The target is a P-II family nitrogen regulator: MKMIMAFVRPEMVEKVSSTLGKDGFIPYTRADVYGRGKQKGVQVFGQSYDMPKTMLLTVVEDDRLSEAVEIIQRSAQTGNVGDGKIFVLPVEQAYTVRTGDTGL

The starting design is a 79-residue minibinder: GEYEVRAIVEHGGRTDTFLHEAEEDDEGEDPLLIDLSAVERAFEELAEKGPDAADFAAIARHLRLARERYAEELRREAQ

In silico complex, binder last:
Amino acid sequence: MKMIMAFVRPEMVEKVSSTLGKDGFIPYTRADVYGRGKQKGVQVFGQSYDMPKTMLLTVVEDDRLSEAVEIIQRSAQTGNVGDGKIFVLPVEQAYTVRTGDTGL
Amino acid sequence: GEYEVRAIVEHGGRTDTFLHEAEEDDEGEDPLLIDLSAVERAFEELAEKGPDAADFAAIARHLRLARERYAEELRREAQ
Repeated sequence: MKMIMAFVRPEMVEKVSSTLGKDGFIPYTRADVYGRGKQKGVQVFGQSYDMPKTMLLTVVEDDRLSEAVEIIQRSAQTGNVGDGKIFVLPVEQAYTVRTGDTGL
Repeated sequence: GEYEVRAIVEHGGRTDTFLHEAEEDDEGEDPLLIDLSAVERAFEELAEKGPDAADFAAIARHLRLARERYAEELRREAQ
């Protein structure tokens, strides 16, 4: 299994989440992140530009990793600097506490 | 520095907001390093707060690994 940590533009989050959900990929954690001092009231990102991001977390089986990454990339990309980044990290095991089942 | 980094975490139908003060320096000018650090700290704080602590701690460890790998990638590109 792999964990996908996708940092994407906040305005693309609904499209990414909706598209992932249609194919059975459910993000279980979301975090919106605003840059250091670069997003503050009337002063966006202070001295230099910085783009807010939303982090989406999902865990996928190895044989579906490429599919999930492609969905995120296609749904989130604009072709411009600041589109974000996708991190893929190993998940050794997952267990369902209620049943003792392994996996997702 | 009087900069503020905000992380808003949604997990299991809950929403938690975290505010971190950041120093005004040019270390880690890359916005994604700032974002990774803020989210890592948010999950570390969630891991201190009762149920799901192990899940939040695991997410924080993954964020640390991602941040460290990305920082190393940036250093190599700067050579």

The site has two parts. One is a strand edge, where the target's Arg30, Asp32 and Tyr34 form backbone hydrogen bonds with the binder's first strand. The other is a largely hydrophobic sheet face, including the target's Met5, Phe7, Met55, Leu57 and Phe87, which the binder covers with two helices. All the structures and binding effects described here are computed, not measured.

## Variant 1: E2H/A7E

E2H/A7E is predicted to weaken binding, so the starting design remains the current lead. The binder's Glu2 sits in a loop with no lasting target contact, while Ala7, in the first strand, grazes the target's Asp32. The variant cannot be placed reliably on the target. Glutamate at position 7 may repel that aspartate, but the effects of the two swaps cannot be separated.

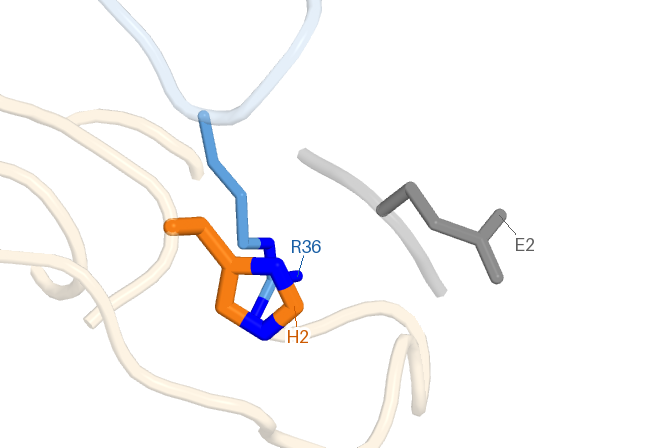
E2H overlaid on the earlier design's pose, with the old side chain in gray, the new one in orange and the target's Arg36 in blue. Throughout, dashed lines are the polar contacts of just the one model drawn; some don't hold up in repeat predictions, and the text doesn't count them.

## Variant 2: I59Q

For I59Q, the computed verdict is an impaired binder. Ile59, in the binder's second helix, rests against the target's Leu57, and with glutamine there, no dependable binding mode emerges. A polar amide is probably a poor substitute for a hydrocarbon side chain on this greasy patch.

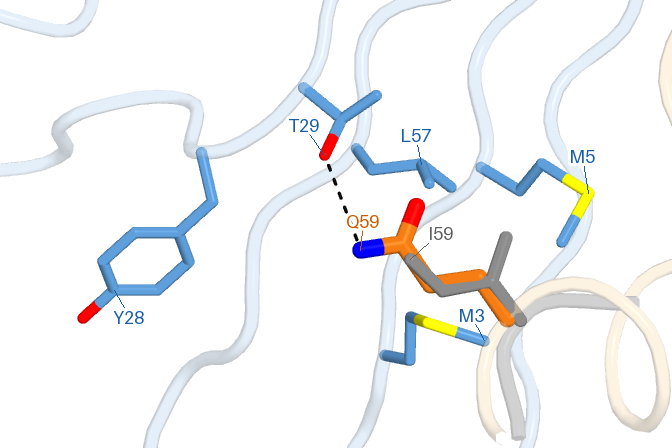
I59Q with the target's Met3, Met5, Tyr28, Thr29 and Leu57.

## Variant 3: Y3K

Against the target, Y3K is expected to perform worse than the current lead. Tyr3, early in the binder's first strand, lies against the target's Gly37. Glycine leaves its backbone exposed to a flat ring, and a flexible, charged lysine may cover it less well, though the variant's placement is too uncertain to confirm this.

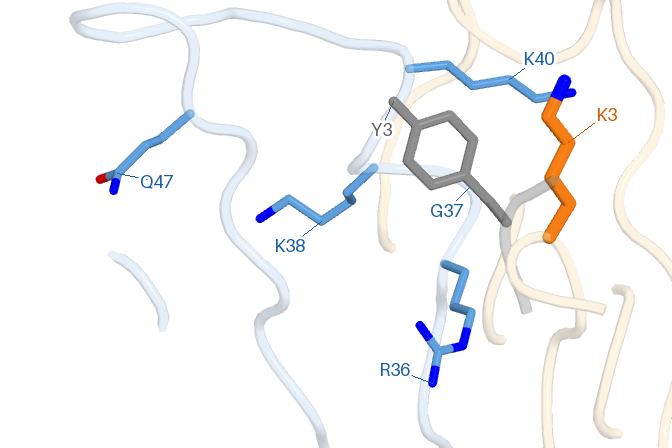
Y3K with the target's Arg36, Gly37 and Lys38.

## Variant 4: Y3D/L32F

In the prediction, Y3D/L32F makes the binder less sticky toward the target. The binder gives up the ring that covers the target's Gly37. It also puts a bulkier residue in place of Leu32, which reaches from the first helix to the target's Phe7, Lys85 and Phe87. The resulting complex is poorly defined, and either swap could be responsible.

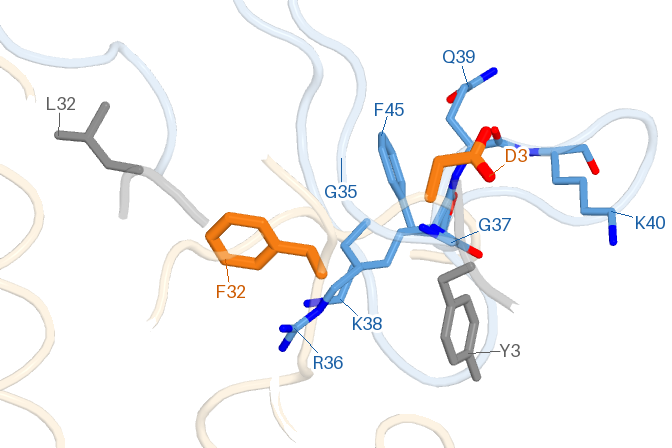
Y3D/L32F overlaid on the earlier design's pose, with the target's Gly35 through Lys40 and Phe45.

## Variant 5: E10K/A38L

With E10K/A38L, affinity is predicted to decrease. The binder's Glu10 pairs backbones with the target's Arg30 and leans against it, while Ala38, in the binder's first helix, has no regular partner. Lysine would put a positive charge beside that arginine. Repulsion is plausible, but two swaps and an uncertain structure leave the cause open.

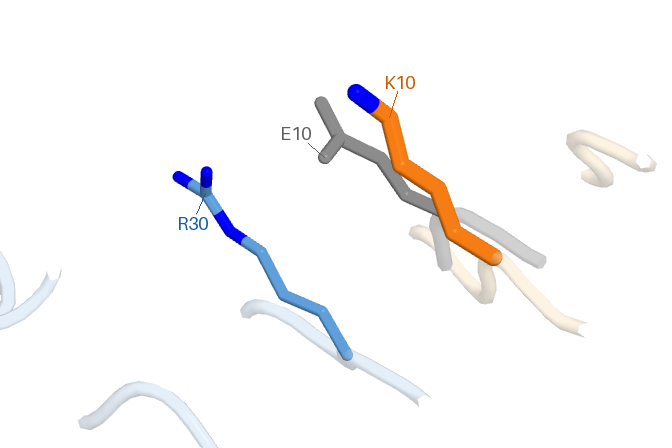
E10K with the target's Arg30.

## Variant 6: A66I

The modelled effect of A66I is to weaken binding. Ala66, in the binder's second helix, sits against the target's Phe87, and the isoleucine variant has no clear docking position. Both side chains are hydrophobic, so size is the likelier problem: a branched group may hold the helix away from the sheet.

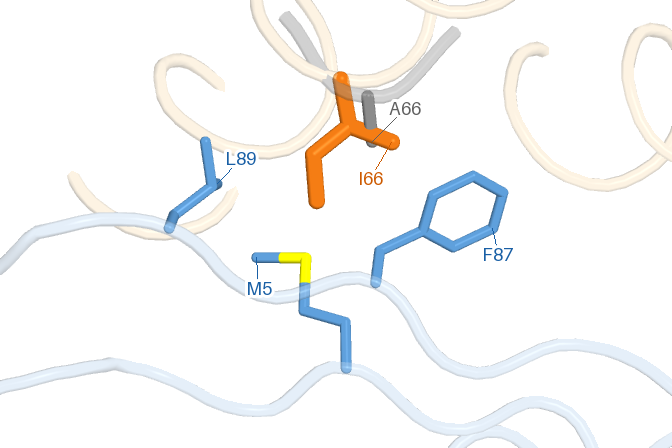
A66I with the target's Met5, Phe87 and Leu89.

## Variant 7: L32Y

The predicted verdict on L32Y is an equivalent binder, and the swap is not kept. Tyrosine retains the leucine's contact with the target's Lys85 but trades Phe7 and Phe87 for Gly84. Elsewhere, the binder's Glu4 gains a salt bridge to the target's Arg36, and the binder's Leu63 meets the target's Met55. The gains and losses may roughly cancel.

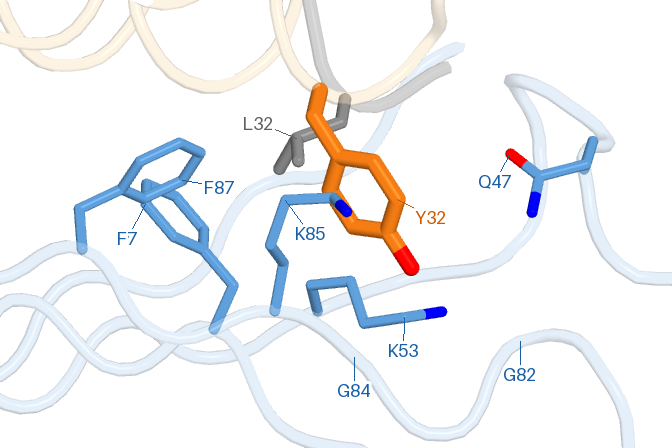
L32Y with the target's Phe7, Gly84, Lys85 and Phe87.

## Variant 8: P31R/H62E

P31R/H62E is predicted to fare worse than the current lead, which is still the starting design. Pro31, in a binder loop, touches the target's Asp50. His62, in the second helix, contacts the target's Met3, Met5 and Leu89 and hydrogen bonds to its Pro90 backbone. The variant yields no trustworthy complex. A looser loop or a new charge could matter, but this pair alone cannot show which.

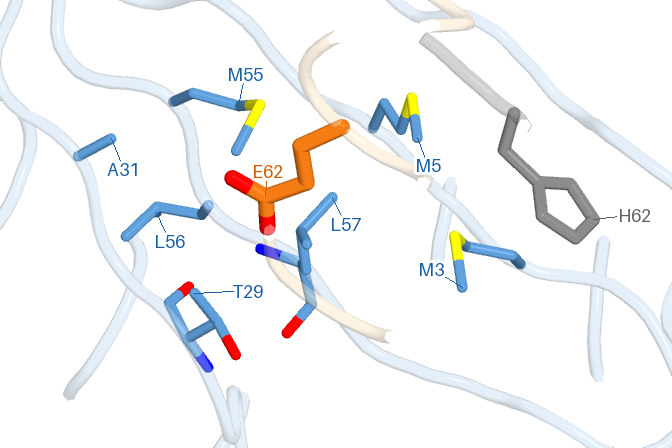
H62E overlaid on the earlier design's pose, with the target's Met3, Met5, Met55 and Leu57.

## Variant 9: A7V

As modelled, A7V makes the binder far stickier toward the target, and this variant becomes the current lead. Where the binder's alanine only brushes the target's Asp32, valine lightly touches Ala31, Asp32 and Val33. The binder's His62 also loses contact with the target's Met5.

These small changes hardly explain so large a gain. Valine favors strand conformations, so it may steady the binder's pairing edge while adding a little hydrophobic surface.

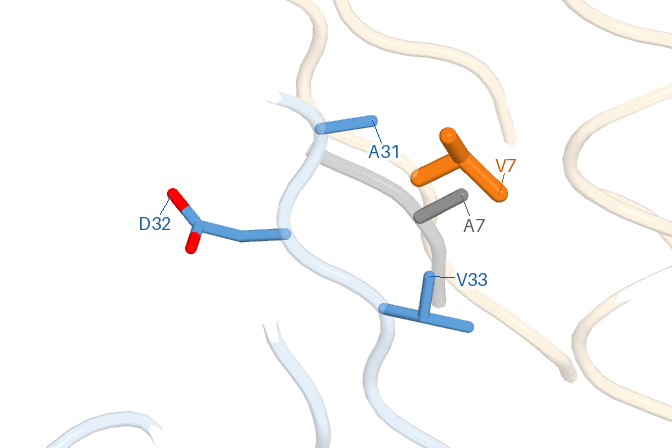
A7V with the target's Ala31, Asp32 and Val33.

## Variant 10: D55E

With D55E, affinity is expected to stay put, and the current lead is unchanged. Asp55, in the binder's second helix, has no consistent target contact. Glutamate carries the same charge a little farther and just reaches the target's Tyr28, apparently too lightly to matter.

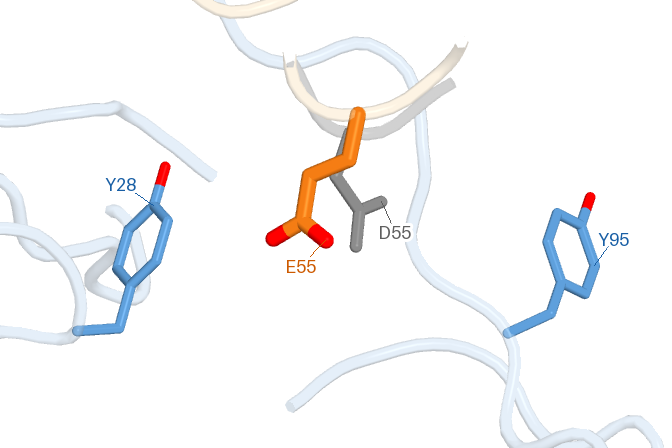
D55E with the target's Tyr28 and Tyr95.

## Variant 11: Y3D/V9D

Y3D/V9D is predicted to weaken binding greatly. In the current lead, the binder's Tyr3 skims the target's Arg36, Gly37 and Lys38, and the binder's Val9 skims the target's Arg30 and Ala31. The variant settles into no convincing arrangement. Aspartate is a poor strand former, so two of them may undermine the pairing edge, though their individual shares are unknown.

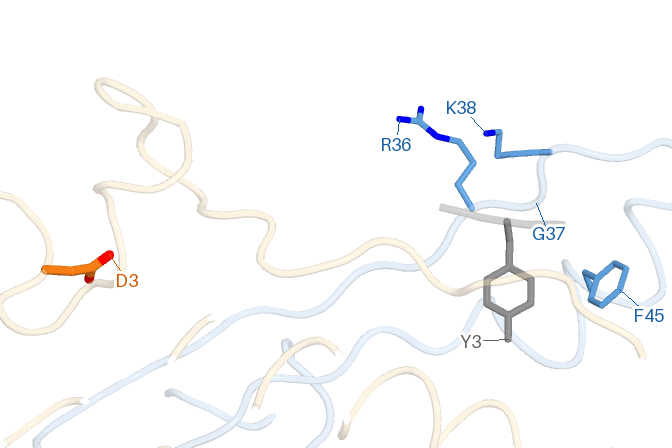
Y3D overlaid on the earlier design's pose, with the target's Arg36, Gly37, Lys38 and Phe45.

## Variant 12: E24D

For E24D, the computed verdict is an equivalent binder, so the current lead stays. Neither residue at this binder loop position makes sustained contact with the target. Shortening the side chain while keeping its charge presumably leaves the interface undisturbed.

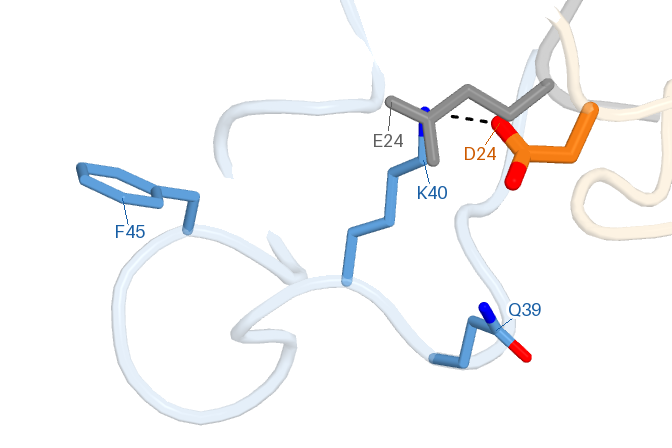
E24D with the target's Gln39, Lys40 and Phe45.

## Variant 13: D25P/D35Y

Against the target, D25P/D35Y is predicted to perform far better than the current lead, and both swaps are carried forward alongside A7V. Asp35, in the binder's first helix, contacts the target's Val33. Tyrosine keeps that contact, extends to the target's Tyr34, Gly35 and Lys53, and hydrogen bonds to the target backbone at Gly35 and Asp50.

The binder's Tyr3 also settles against the target's Gly35 and Arg36 and hydrogen bonds to Asp50, while the binder's Leu32 leaves the target's Phe87. The binder's loop position 25 has no steady partner before or after. The contacts point to the tyrosine, which offers both a broad ring and a hydroxyl, but proline could help by stiffening the loop, and neither swap is tested alone.

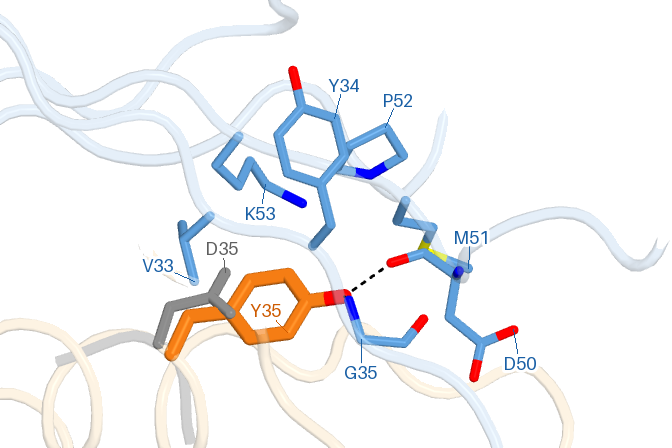
D35Y with the target's Val33, Tyr34, Gly35, Asp50 and Lys53.

## Variant 14: V5Q

In the prediction, V5Q leaves the binder far less sticky, so it is dropped. Val5, in the binder's first strand, lightly touches the target's Val33, Tyr34 and Gly35, whereas glutamine grazes only Tyr34. The binder's Tyr3 loses its hold on the target's Asp50, and the binder's Glu4 no longer rests against the target's Arg36.

New contacts with the target's Tyr28, Tyr49 and Phe87 evidently do not compensate. Valine may matter mainly by keeping its strand neighbors in position.

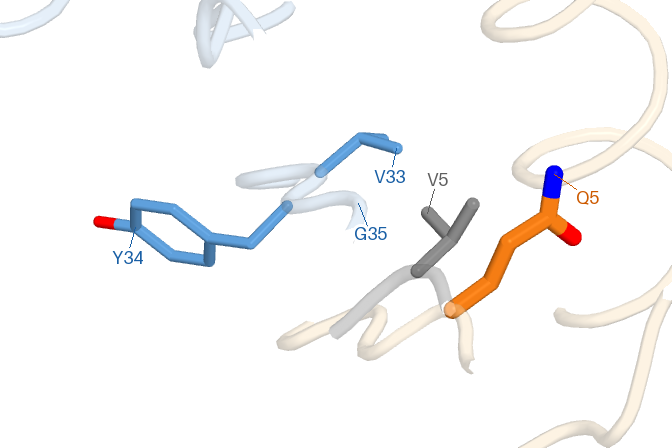
V5Q with the target's Val33, Tyr34 and Gly35.

## Variant 15: R6E

With R6E, predicted affinity stays about level, and the current lead stands. The binder's Arg6 pairs with the target's Tyr34 through a backbone hydrogen bond, and glutamate does the same. That bond needs no particular side chain, which probably explains why reversing the charge is tolerated.

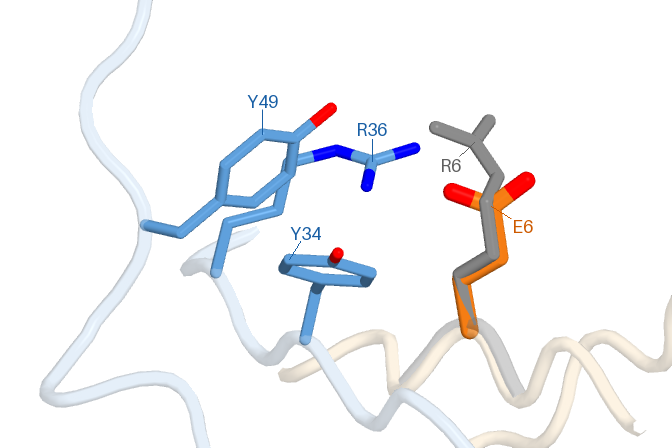
R6E with the target's Tyr34, Arg36 and Tyr49.

## Variant 16: R6M

R6M is expected to leave binding much as it is, and is not adopted. Methionine preserves the backbone bond to the target's Tyr34 and also nestles against that residue, while the binder's Leu63 loses touch with the target's Met55. Again, the backbone seems to be what counts at this position.

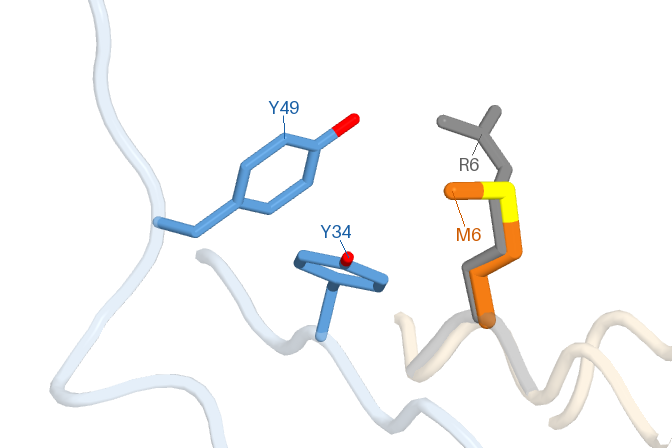
R6M with the target's Tyr34 and Tyr49.

## Variant 17: L63W/L65W

The predicted verdict on L63W/L65W is a severely impaired binder, so both leucines stay in the second helix. The binder's Trp63 meets the same target residues as leucine does: Met5, Phe7 and Met55. The binder's Trp65 keeps the target's Leu89 but loses Pro90.

Elsewhere, the binder's Glu4, Val39 and Arg69 lose contacts with the target's Arg36, Met55 and Val88, respectively, although the binder's Tyr35 gains the target's Pro52. One or both large rings may keep the helices from seating closely.

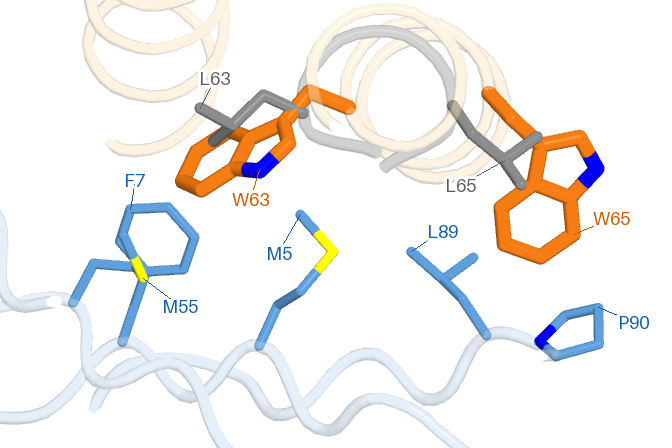
L63W/L65W with the target's Met5, Phe7, Met55, Leu89 and Pro90.

## Variant 18: H62E

H62E is predicted to perform on par with the current lead and does not replace it. Glutamate keeps the histidine's contacts with the target's Met3 and Leu89 but loses the hydrogen bond to Pro90, which therefore seems dispensable. The binder's Leu63 also slips off the target's Phe7. This result casts suspicion on P31R in the earlier P31R/H62E pair, although that pair was tested on the starting design.

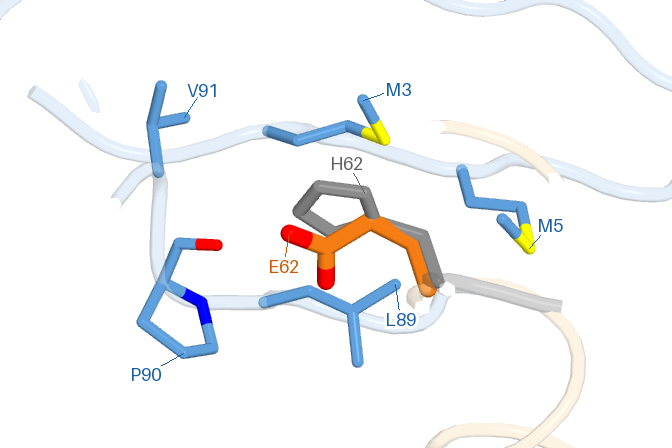
H62E with the target's Met3, Met5, Leu89, Pro90 and Val91.

## What this target wants

The best design overall carries A7V/D25P/D35Y and is predicted to bind far better than the start, with a confidently modelled interface: GEYEVRVIVEHGGRTDTFLHEAEEPDEGEDPLLIYLSAVERAFEELAEKGPDAADFAAIARHLRLARERYAEELRREAQ

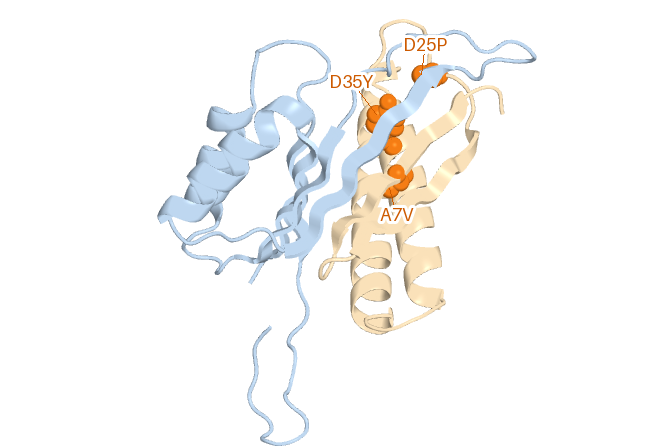
The whole final complex, with the target in pale blue, the binder in pale orange and the side chains changed by A7V/D25P/D35Y as orange spheres.

The predictions favor a binder strand that pairs along the target's edge from Arg30 to Arg36, with tyrosine at binder position 3 and compact, strand-forming valines at 5 and 7. Binder position 6 accepts arginine, glutamate or methionine. They also favor the binder's Tyr35, introduced together with Pro25, bridging the target's strand edge and its Asp50 loop.

Over the target's sheet face, the models prefer hydrophobic side chains of modest size, such as the binder's Ile59 and Ala66 and the pair Leu63 and Leu65. They argue against lysine at binder position 3, glutamine at 5 or 59, and isoleucine at 66. Acidic residues at 3, 7 or 9, positive charges at 10 or 31, and tryptophans at 63 or 65 also look worth avoiding, though that evidence comes only from paired swaps.